Researcher: The target is an AAA domain-containing protein from Actinomycetes.

Target sequence: MIAVVAPKGGLGKTTVATNLAVGLAKLAPLSVVLVDADTQFGDVATALSLAPAHTLPDLVAGVAPEDTLVMKTLLTAHQSGIYTVCGADLPAEGDRVTGDQLSHLLRQLSSIFRFVIVDTAPGLGDHALAALELATDAVFLCDMSVPSARGLRKELAVLASIGMLPPVRHVVLNLADRKSGLSVRDIEATIGVPVDVAIPRSTLVALSTNRGIPILQTKGRNPASTALTALVHRFEPSAFLKRGHLHRRVVVA

Starting minibinder: MDLEEVVKNIHVGQMQAISELLQLVLKSDSEKKEEMKKVIKEMFDKVEENYVKMMKLVDEYEKENQ

The predicted pose of the binder on its target:
Amino acid sequence: MIAVVAPKGGLGKTTVATNLAVGLAKLAPLSVVLVDADTQFGDVATALSLAPAHTLPDLVAGVAPEDTLVMKTLLTAHQSGIYTVCGADLPAEGDRVTGDQLSHLLRQLSSIFRFVIVDTAPGLGDHALAALELATDAVFLCDMSVPSARGLRKELAVLASIGMLPPVRHVVLNLADRKSGLSVRDIEATIGVPVDVAIPRSTLVALSTNRGIPILQTKGRNPASTALTALVHRFEPSAFLKRGHLHRRVVVA
Amino acid sequence: MDLEEVVKNIHVGQMQAISELLQLVLKSDSEKKEEMKKVIKEMFDKVEENYVKMMKLVDEYEKENQ
């Protein structure tokens, strides 16, 4: 399970989460679910141009917690080849979802999906901590700003202090450019850990996000889509049998 | 629209229809509710199986017709 985490809003977290899901679905068709765990103000439905019949409150209530078939049929399928759990239409409905309910849903999803990606609300609220507790991997975001890099440093320090850092960590510098007056090395020094993937600022990614079509759903190439693809490839299994072709596994599924 | 998009759109529509069917079965007072759920599970599994098969064939077709 992969938690996508940011210290604050406006860092492109949902854009990264949706593109990661779409990219992984090319590797593992129908084996990817994207969960919008920003229960009040989640943007997954908008980012994917979805009008879901069922949302997160529906999946944690009624029979769905007791019946995996019912739970799976309440997921929203997307034309990119992923399944989704979108956030509630109304913030008040999302507020009723507890961390324990979310934790139970994530365990159900992990039992049937190869990749469970959780797009969390900014900060370390109950839902973010529920996801991080179960996560094997976390994607941590910042941008080319000192406040976001310091925020990420604090977030990592807090999670380390409470024993909730996932075993595999991916530090992503989003919206990278040279106009900030900072280098990637300056950001790394501020965070206190290396940046694993730098995703350049892209007008093409901004346009695709506004259209509700993740850039990795399109067939074009640009520096940002290349960086997002590099992030996706970090989740490919170790291949001691690489001669069996990692790409074959991705296509065959 | 290409073959890949059509196959994906069909999959989305089938999943929506199966979800609607299950919701009707769950609301029913039928003694056969559990039998109907079994059939719905088979329908769901078949839809996913067909998607994977069809996407594999579409990929092979596109490689041959680059």

Modeller: All structures and outcomes here are computed predictions, with no measured affinities behind them.

Researcher: Should I expect Asp2Glu, Phe44Asn and Glu48Ala in the binder to boost binding?

Modeller: No, expect a steep decline. On the binder's second helix, Phe44 lies against target Lys72 and Thr73, which the smaller, polar Asn hardly reaches. Ala48 still touches target Leu30 but lacks the glutamate's salt bridge to Lys72 and hydrogen bond to Tyr83. Binder position 2 also loses its salt bridge to target Lys219. Any of these losses could contribute, and the starting design remains the current lead.

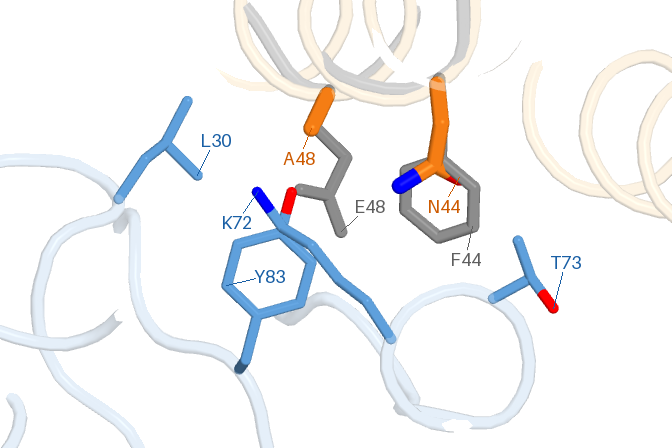
Glu48Ala and Phe44Asn near target Leu30, Lys72, Thr73 and Tyr83, with the old binder overlaid on the new pose, old side chains gray, new ones orange and target residues blue. Only one of the repeated predictions is pictured each time, with dashes for its possible hydrogen bonds; some don't hold up in repeat predictions, and the text doesn't count them.

Researcher: Is binding diminished with Lys8Leu and Gln23Arg?

Modeller: Yes, it is predicted to be greatly diminished. Both sit on the first helix. Leu8 touches target Gln79 as lysine does, but Arg23 gives up the glutamine's contact with target His54. Binder Val12 also comes away from target Ala77, His78 and Gln79, suggesting that the helix sits less snugly.

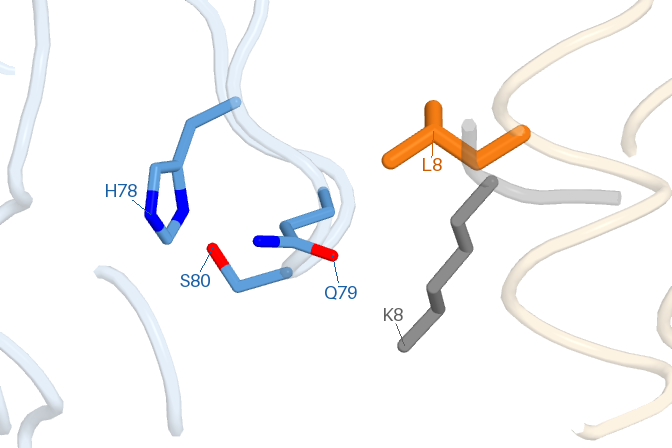
Lys8Leu beside target His78, Gln79 and Ser80.

Researcher: What is your best estimate for His11Phe with Val52Ile: do they strengthen, weaken or preserve binding?

Modeller: They strengthen it, by this estimate, and become part of the current lead. Binder His11 touches target Leu30 and hydrogen-bonds to Tyr83. Phe forfeits that bond but rests against Leu30, Ala77 and Tyr83. On the second helix, Ile52 settles against target Leu30, which the shorter valine only grazes. Both plausibly cover this greasy patch better, though I cannot divide the credit.

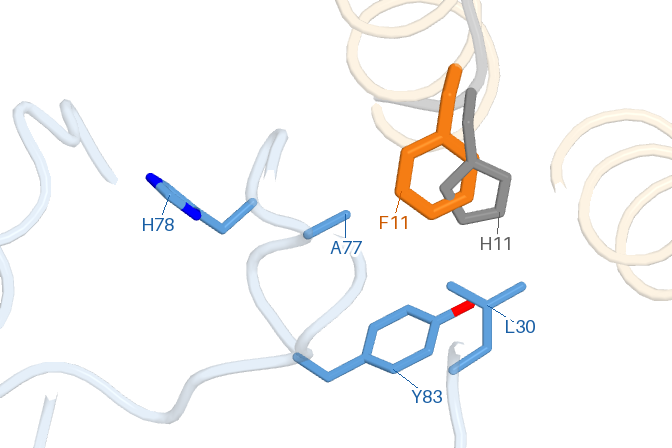
His11Phe with target Leu30, Ala77, His78 and Tyr83.

Researcher: Which binds more tightly, the current lead or a variant with Glu48Asp and Glu62Ala?

Modeller: The current lead, by a wide predicted margin. The variant cannot be placed reliably on the target, so its contacts are unknown. Asp48 keeps the charge but may be too short to reach target Lys72 and Tyr83. Ala62 cannot form the glutamate's salt bridge with target Lys219.

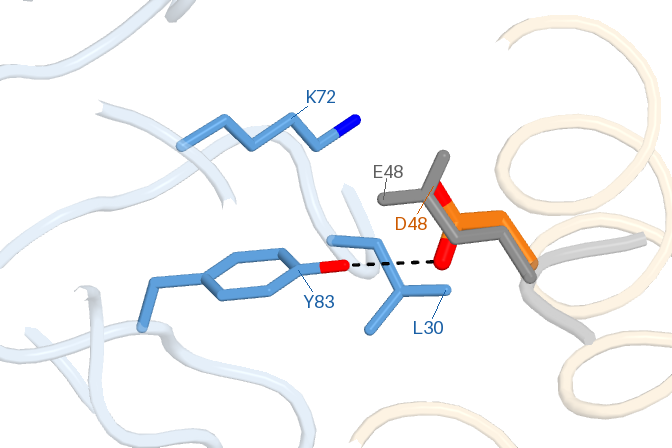
Glu48Asp with target Leu30, Lys72 and Tyr83.

Researcher: Evaluate Val12Tyr with Leu22Glu: better binder, worse or equivalent?

Modeller: A much worse binder, as modelled. Tyr12 keeps the valine's contacts with target His78 and Gln79 and adds Ala77. Farther along the first helix, Leu22 nestles against target Leu69, Val70 and Thr73, whereas Glu retains only Thr73, with a hydrogen bond. A charge probably suits that hydrophobic surface poorly. Binder Ser19, Leu26 and Lys37 also lose interactions nearby.

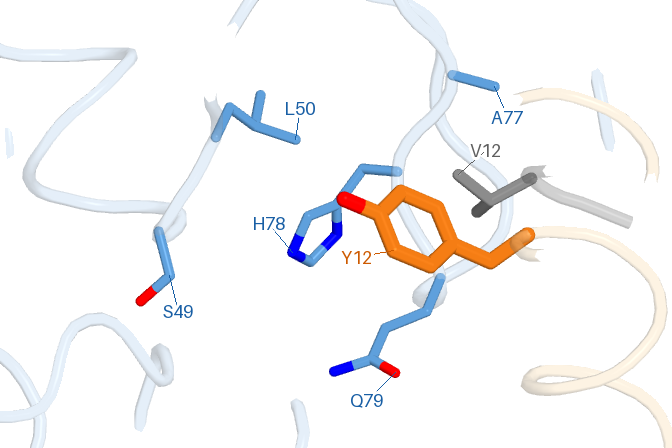
Val12Tyr among target Ser49, Leu50, Ala77, His78 and Gln79.

Researcher: Are Asn9Asp and Ile10Ala likely to improve binding?

Modeller: No, a large drop is likely. Asp9 hydrogen-bonds to target Gln79, which asparagine merely brushes, while neither Ile10 nor Ala10 has a lasting target contact. Binder Val12 loses touch with target His78, but the contacts hardly explain so large a decline.

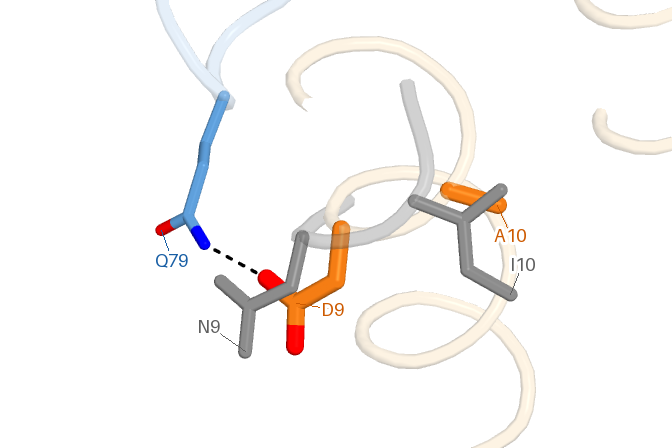
Asn9Asp and Ile10Ala, shown with target Gln79.

Researcher: Does the step to Glu4Phe and Met15Ser diminish binding?

Modeller: Yes, the prediction is weaker binding. Phe4 finds no lasting partner to replace the glutamate's salt bridge with target Lys219. Binder Met15 leans on target Ala77, which serine scarcely reaches, so the shorter, polar side chain may leave a gap beneath the first helix.

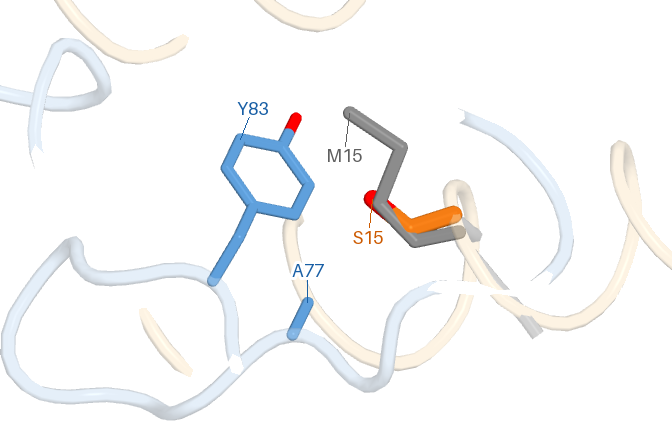
Met15Ser near target Ala77 and Tyr83.

Researcher: Would you estimate that Val12Leu, Met15Leu and Ser19Ile strengthen, weaken or preserve binding?

Modeller: They weaken it greatly, by this estimate, and no dependable bound arrangement emerges. These positions line one face of the first helix. In the current lead, Val12 meets target His78 and Gln79, Met15 meets Ala77, and Ser19 hydrogen-bonds to the backbone of Thr73. Isoleucine has no hydroxyl for that bond, and the new branched shapes may fit poorly.

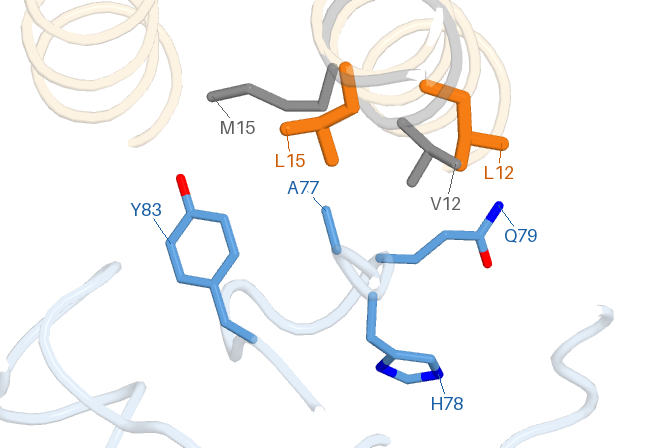
Val12Leu and Met15Leu, overlaid on the earlier design's pose, with target Ala77, His78, Gln79 and Tyr83.

Researcher: Compare a variant carrying Phe44Tyr and Glu62Lys with the current lead. Which holds the target more tightly?

Modeller: The variant is predicted to, so it becomes the current lead. Tyr44 keeps an aromatic ring against target Lys72 and Thr73, though the contact with Tyr83 drops out. Lys62 replaces a salt bridge to target Lys219 with a nearby like charge, and binder Glu48 loses its bridge to target Lys72. The contacts do not explain the gain, but they suggest neither bridge is essential.

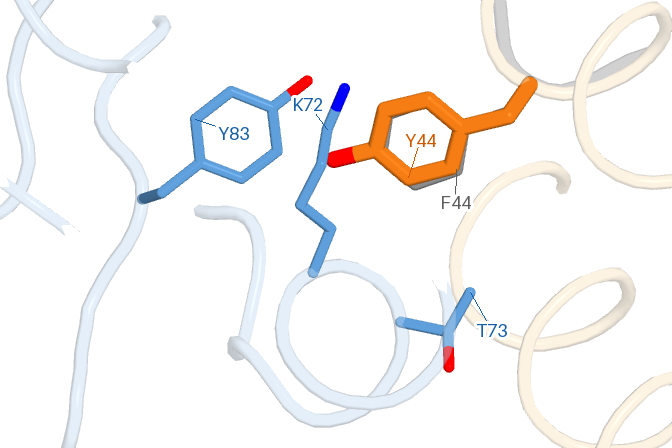
Phe44Tyr with target Lys72, Thr73 and Tyr83.

Researcher: Do Ser19Asp, Leu26Ala and Tyr51Gln make a better, worse or equivalent binder?

Modeller: A far worse one in the prediction, with no trustworthy placement on the target. Asp19 puts a charge where serine bonds to the backbone of target Thr73. Ala26 shortens the side chain that reaches target Val70, and Gln51 removes a ring from target Leu30. Losing hydrophobic cover on both helices could be costly.

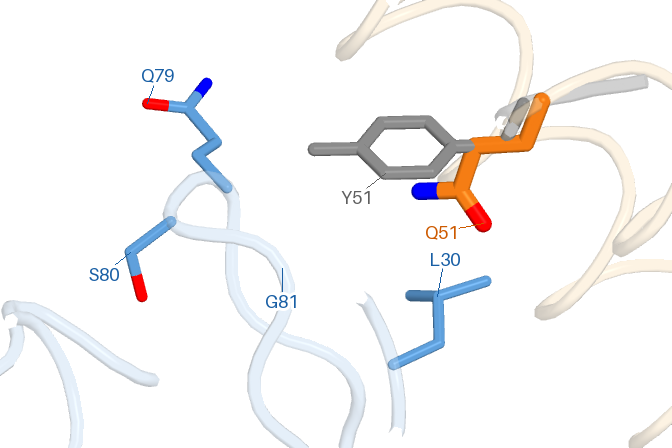
Tyr51Gln, overlaid on the earlier design's pose, with target Leu30, Gln79, Ser80 and Gly81.

Researcher: Should I expect a boost from Val12His and Ile52Leu?

Modeller: No, expect a sharp decline. His12 gives up the valine's hold on target His78 and Gln79 and only skims Ala77. Binder Asn9 loses a hydrogen bond to target Gln79, and binder Met15 leaves target Ala77. Leu52 keeps target Leu30 and adds Pro29, so I suspect position 12, although this step does not isolate it.

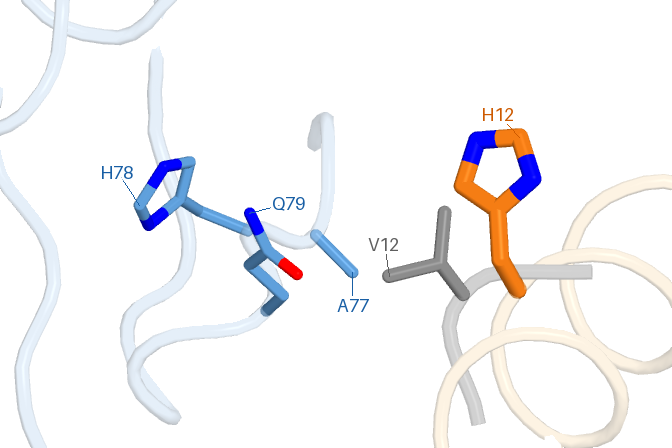
Val12His beside target Ala77, His78 and Gln79.

Researcher: Is binding reduced in the variant with Val12Ile and Ile40Phe?

Modeller: Yes, greatly reduced in the model. Ile12 adds target Ala77 to the valine's contacts, but binder Asn9, Phe11 and Met15 lose their links to target Gln79, Tyr83 and Ala77, respectively, despite gains elsewhere. Even a little extra bulk may displace these neighbours. On the second helix, Phe40 loses the isoleucine's faint touch on target Leu69.

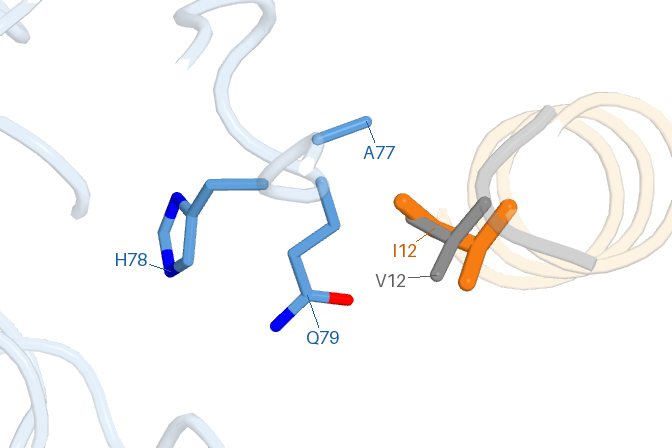
Val12Ile beside target Ala77, His78 and Gln79.

Researcher: What is your estimate for Glu4Pro with Glu48Val: stronger, weaker or unchanged binding?

Modeller: Much weaker, by this estimate, and the binding position is too uncertain to read contacts from. Binder Glu4 has no stable target contact in the current lead, but proline could disturb the start of the helix. Val48, like alanine earlier, cannot supply the glutamate's hydrogen bond to target Tyr83.

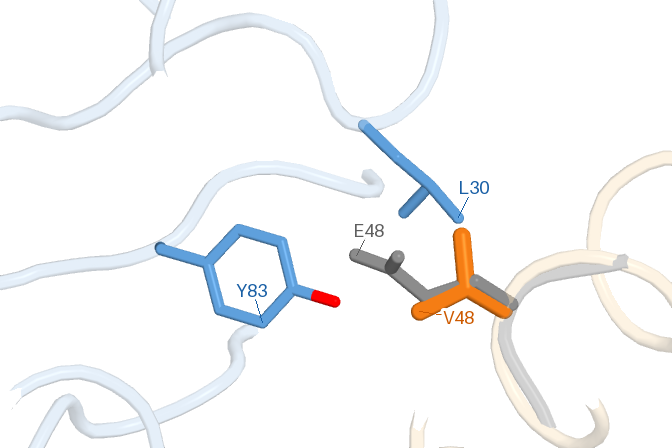
Glu48Val, overlaid on the earlier design's pose, with target Leu30 and Tyr83.

Researcher: Which is the tighter binder, the current lead or a variant with Lys8Leu, Lys37Tyr and Ile52Asn?

Modeller: The current lead is predicted to be far tighter, and the variant has no convincing docked position. Tyr37 lacks the charge that pairs lysine with target Asp67, and Asn52 puts a polar group where isoleucine meets target Leu30. Leu8 again replaces the lysine beside target Gln79. I cannot separate their effects.

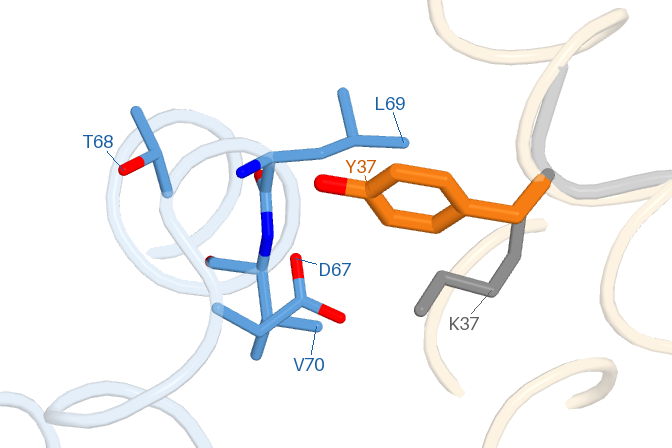
Lys37Tyr, overlaid on the earlier design's pose, with target Asp67, Thr68, Leu69 and Val70.

Researcher: Evaluate Gln14Ser, Leu22Met and Lys46Gln: better, worse or equivalent?

Modeller: A better binder, as computed, and these substitutions are kept. Met22 touches target Leu69, Val70 and Thr73 just as leucine does. Unlike the earlier glutamate, it stays hydrophobic, and its flexibility might improve the fit. Binder positions 14 and 46 have no consistent target contact before or after, so the source of the gain remains unclear.

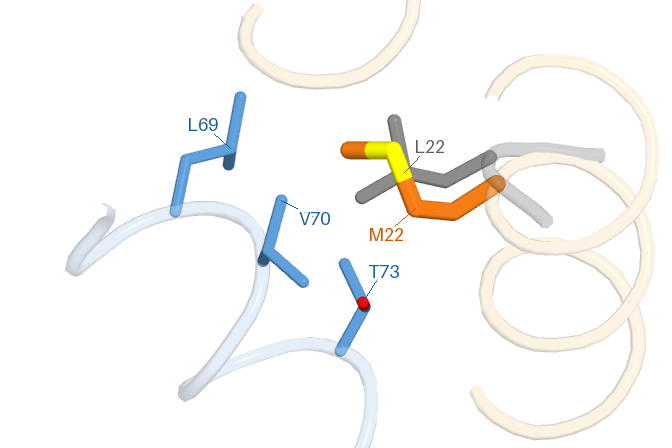
Leu22Met against target Leu69, Val70 and Thr73.

Researcher: Which design comes out best overall?

Modeller: The one carrying His11Phe, Gln14Ser, Leu22Met, Phe44Tyr, Lys46Gln, Val52Ile and Glu62Lys. It is predicted to bind far better than the start, with a confidently modelled interface.

Final sequence: MDLEEVVKNIFVGSMQAISELMQLVLKSDSEKKEEMKKVIKEMYDQVEENYIKMMKLVDEYKKENQ

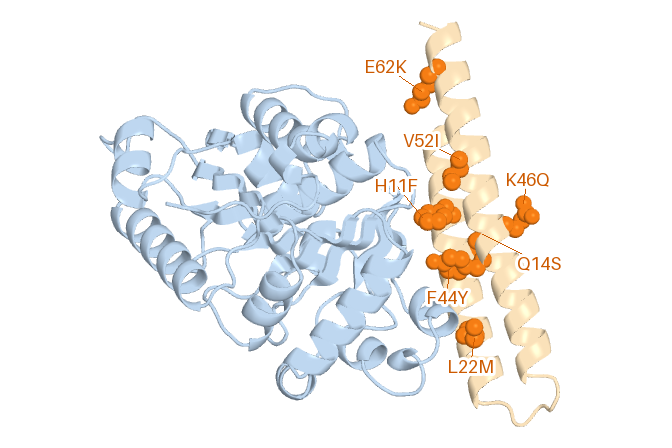
The final complex, with the target pale blue, the binder pale orange and side chains that differ from the start as orange spheres.

Researcher: What does this target want from a binder?

Modeller: The predictions favor hydrophobic cover in two areas. Binder Phe11, Met15, Tyr51 and Ile52 share the patch formed by target Leu30, Ala77 and Tyr83, while binder Met22 and Leu26 cover the target helix around Val70. They also favor an aromatic ring at binder position 44, against target Lys72, and a compact valine at 12, beside target His78 and Gln79.

The favored polar partners are binder Ser19 for the target's Thr73 backbone, Glu48 for target Tyr83, and Lys37 for target Asp67. Salt bridges to target Lys219 look dispensable.

The predictions argue against enlarging binder Val12, shortening Glu48, or putting small or charged side chains on the hydrophobic patches. Every step combines substitutions, so each preference is an inference.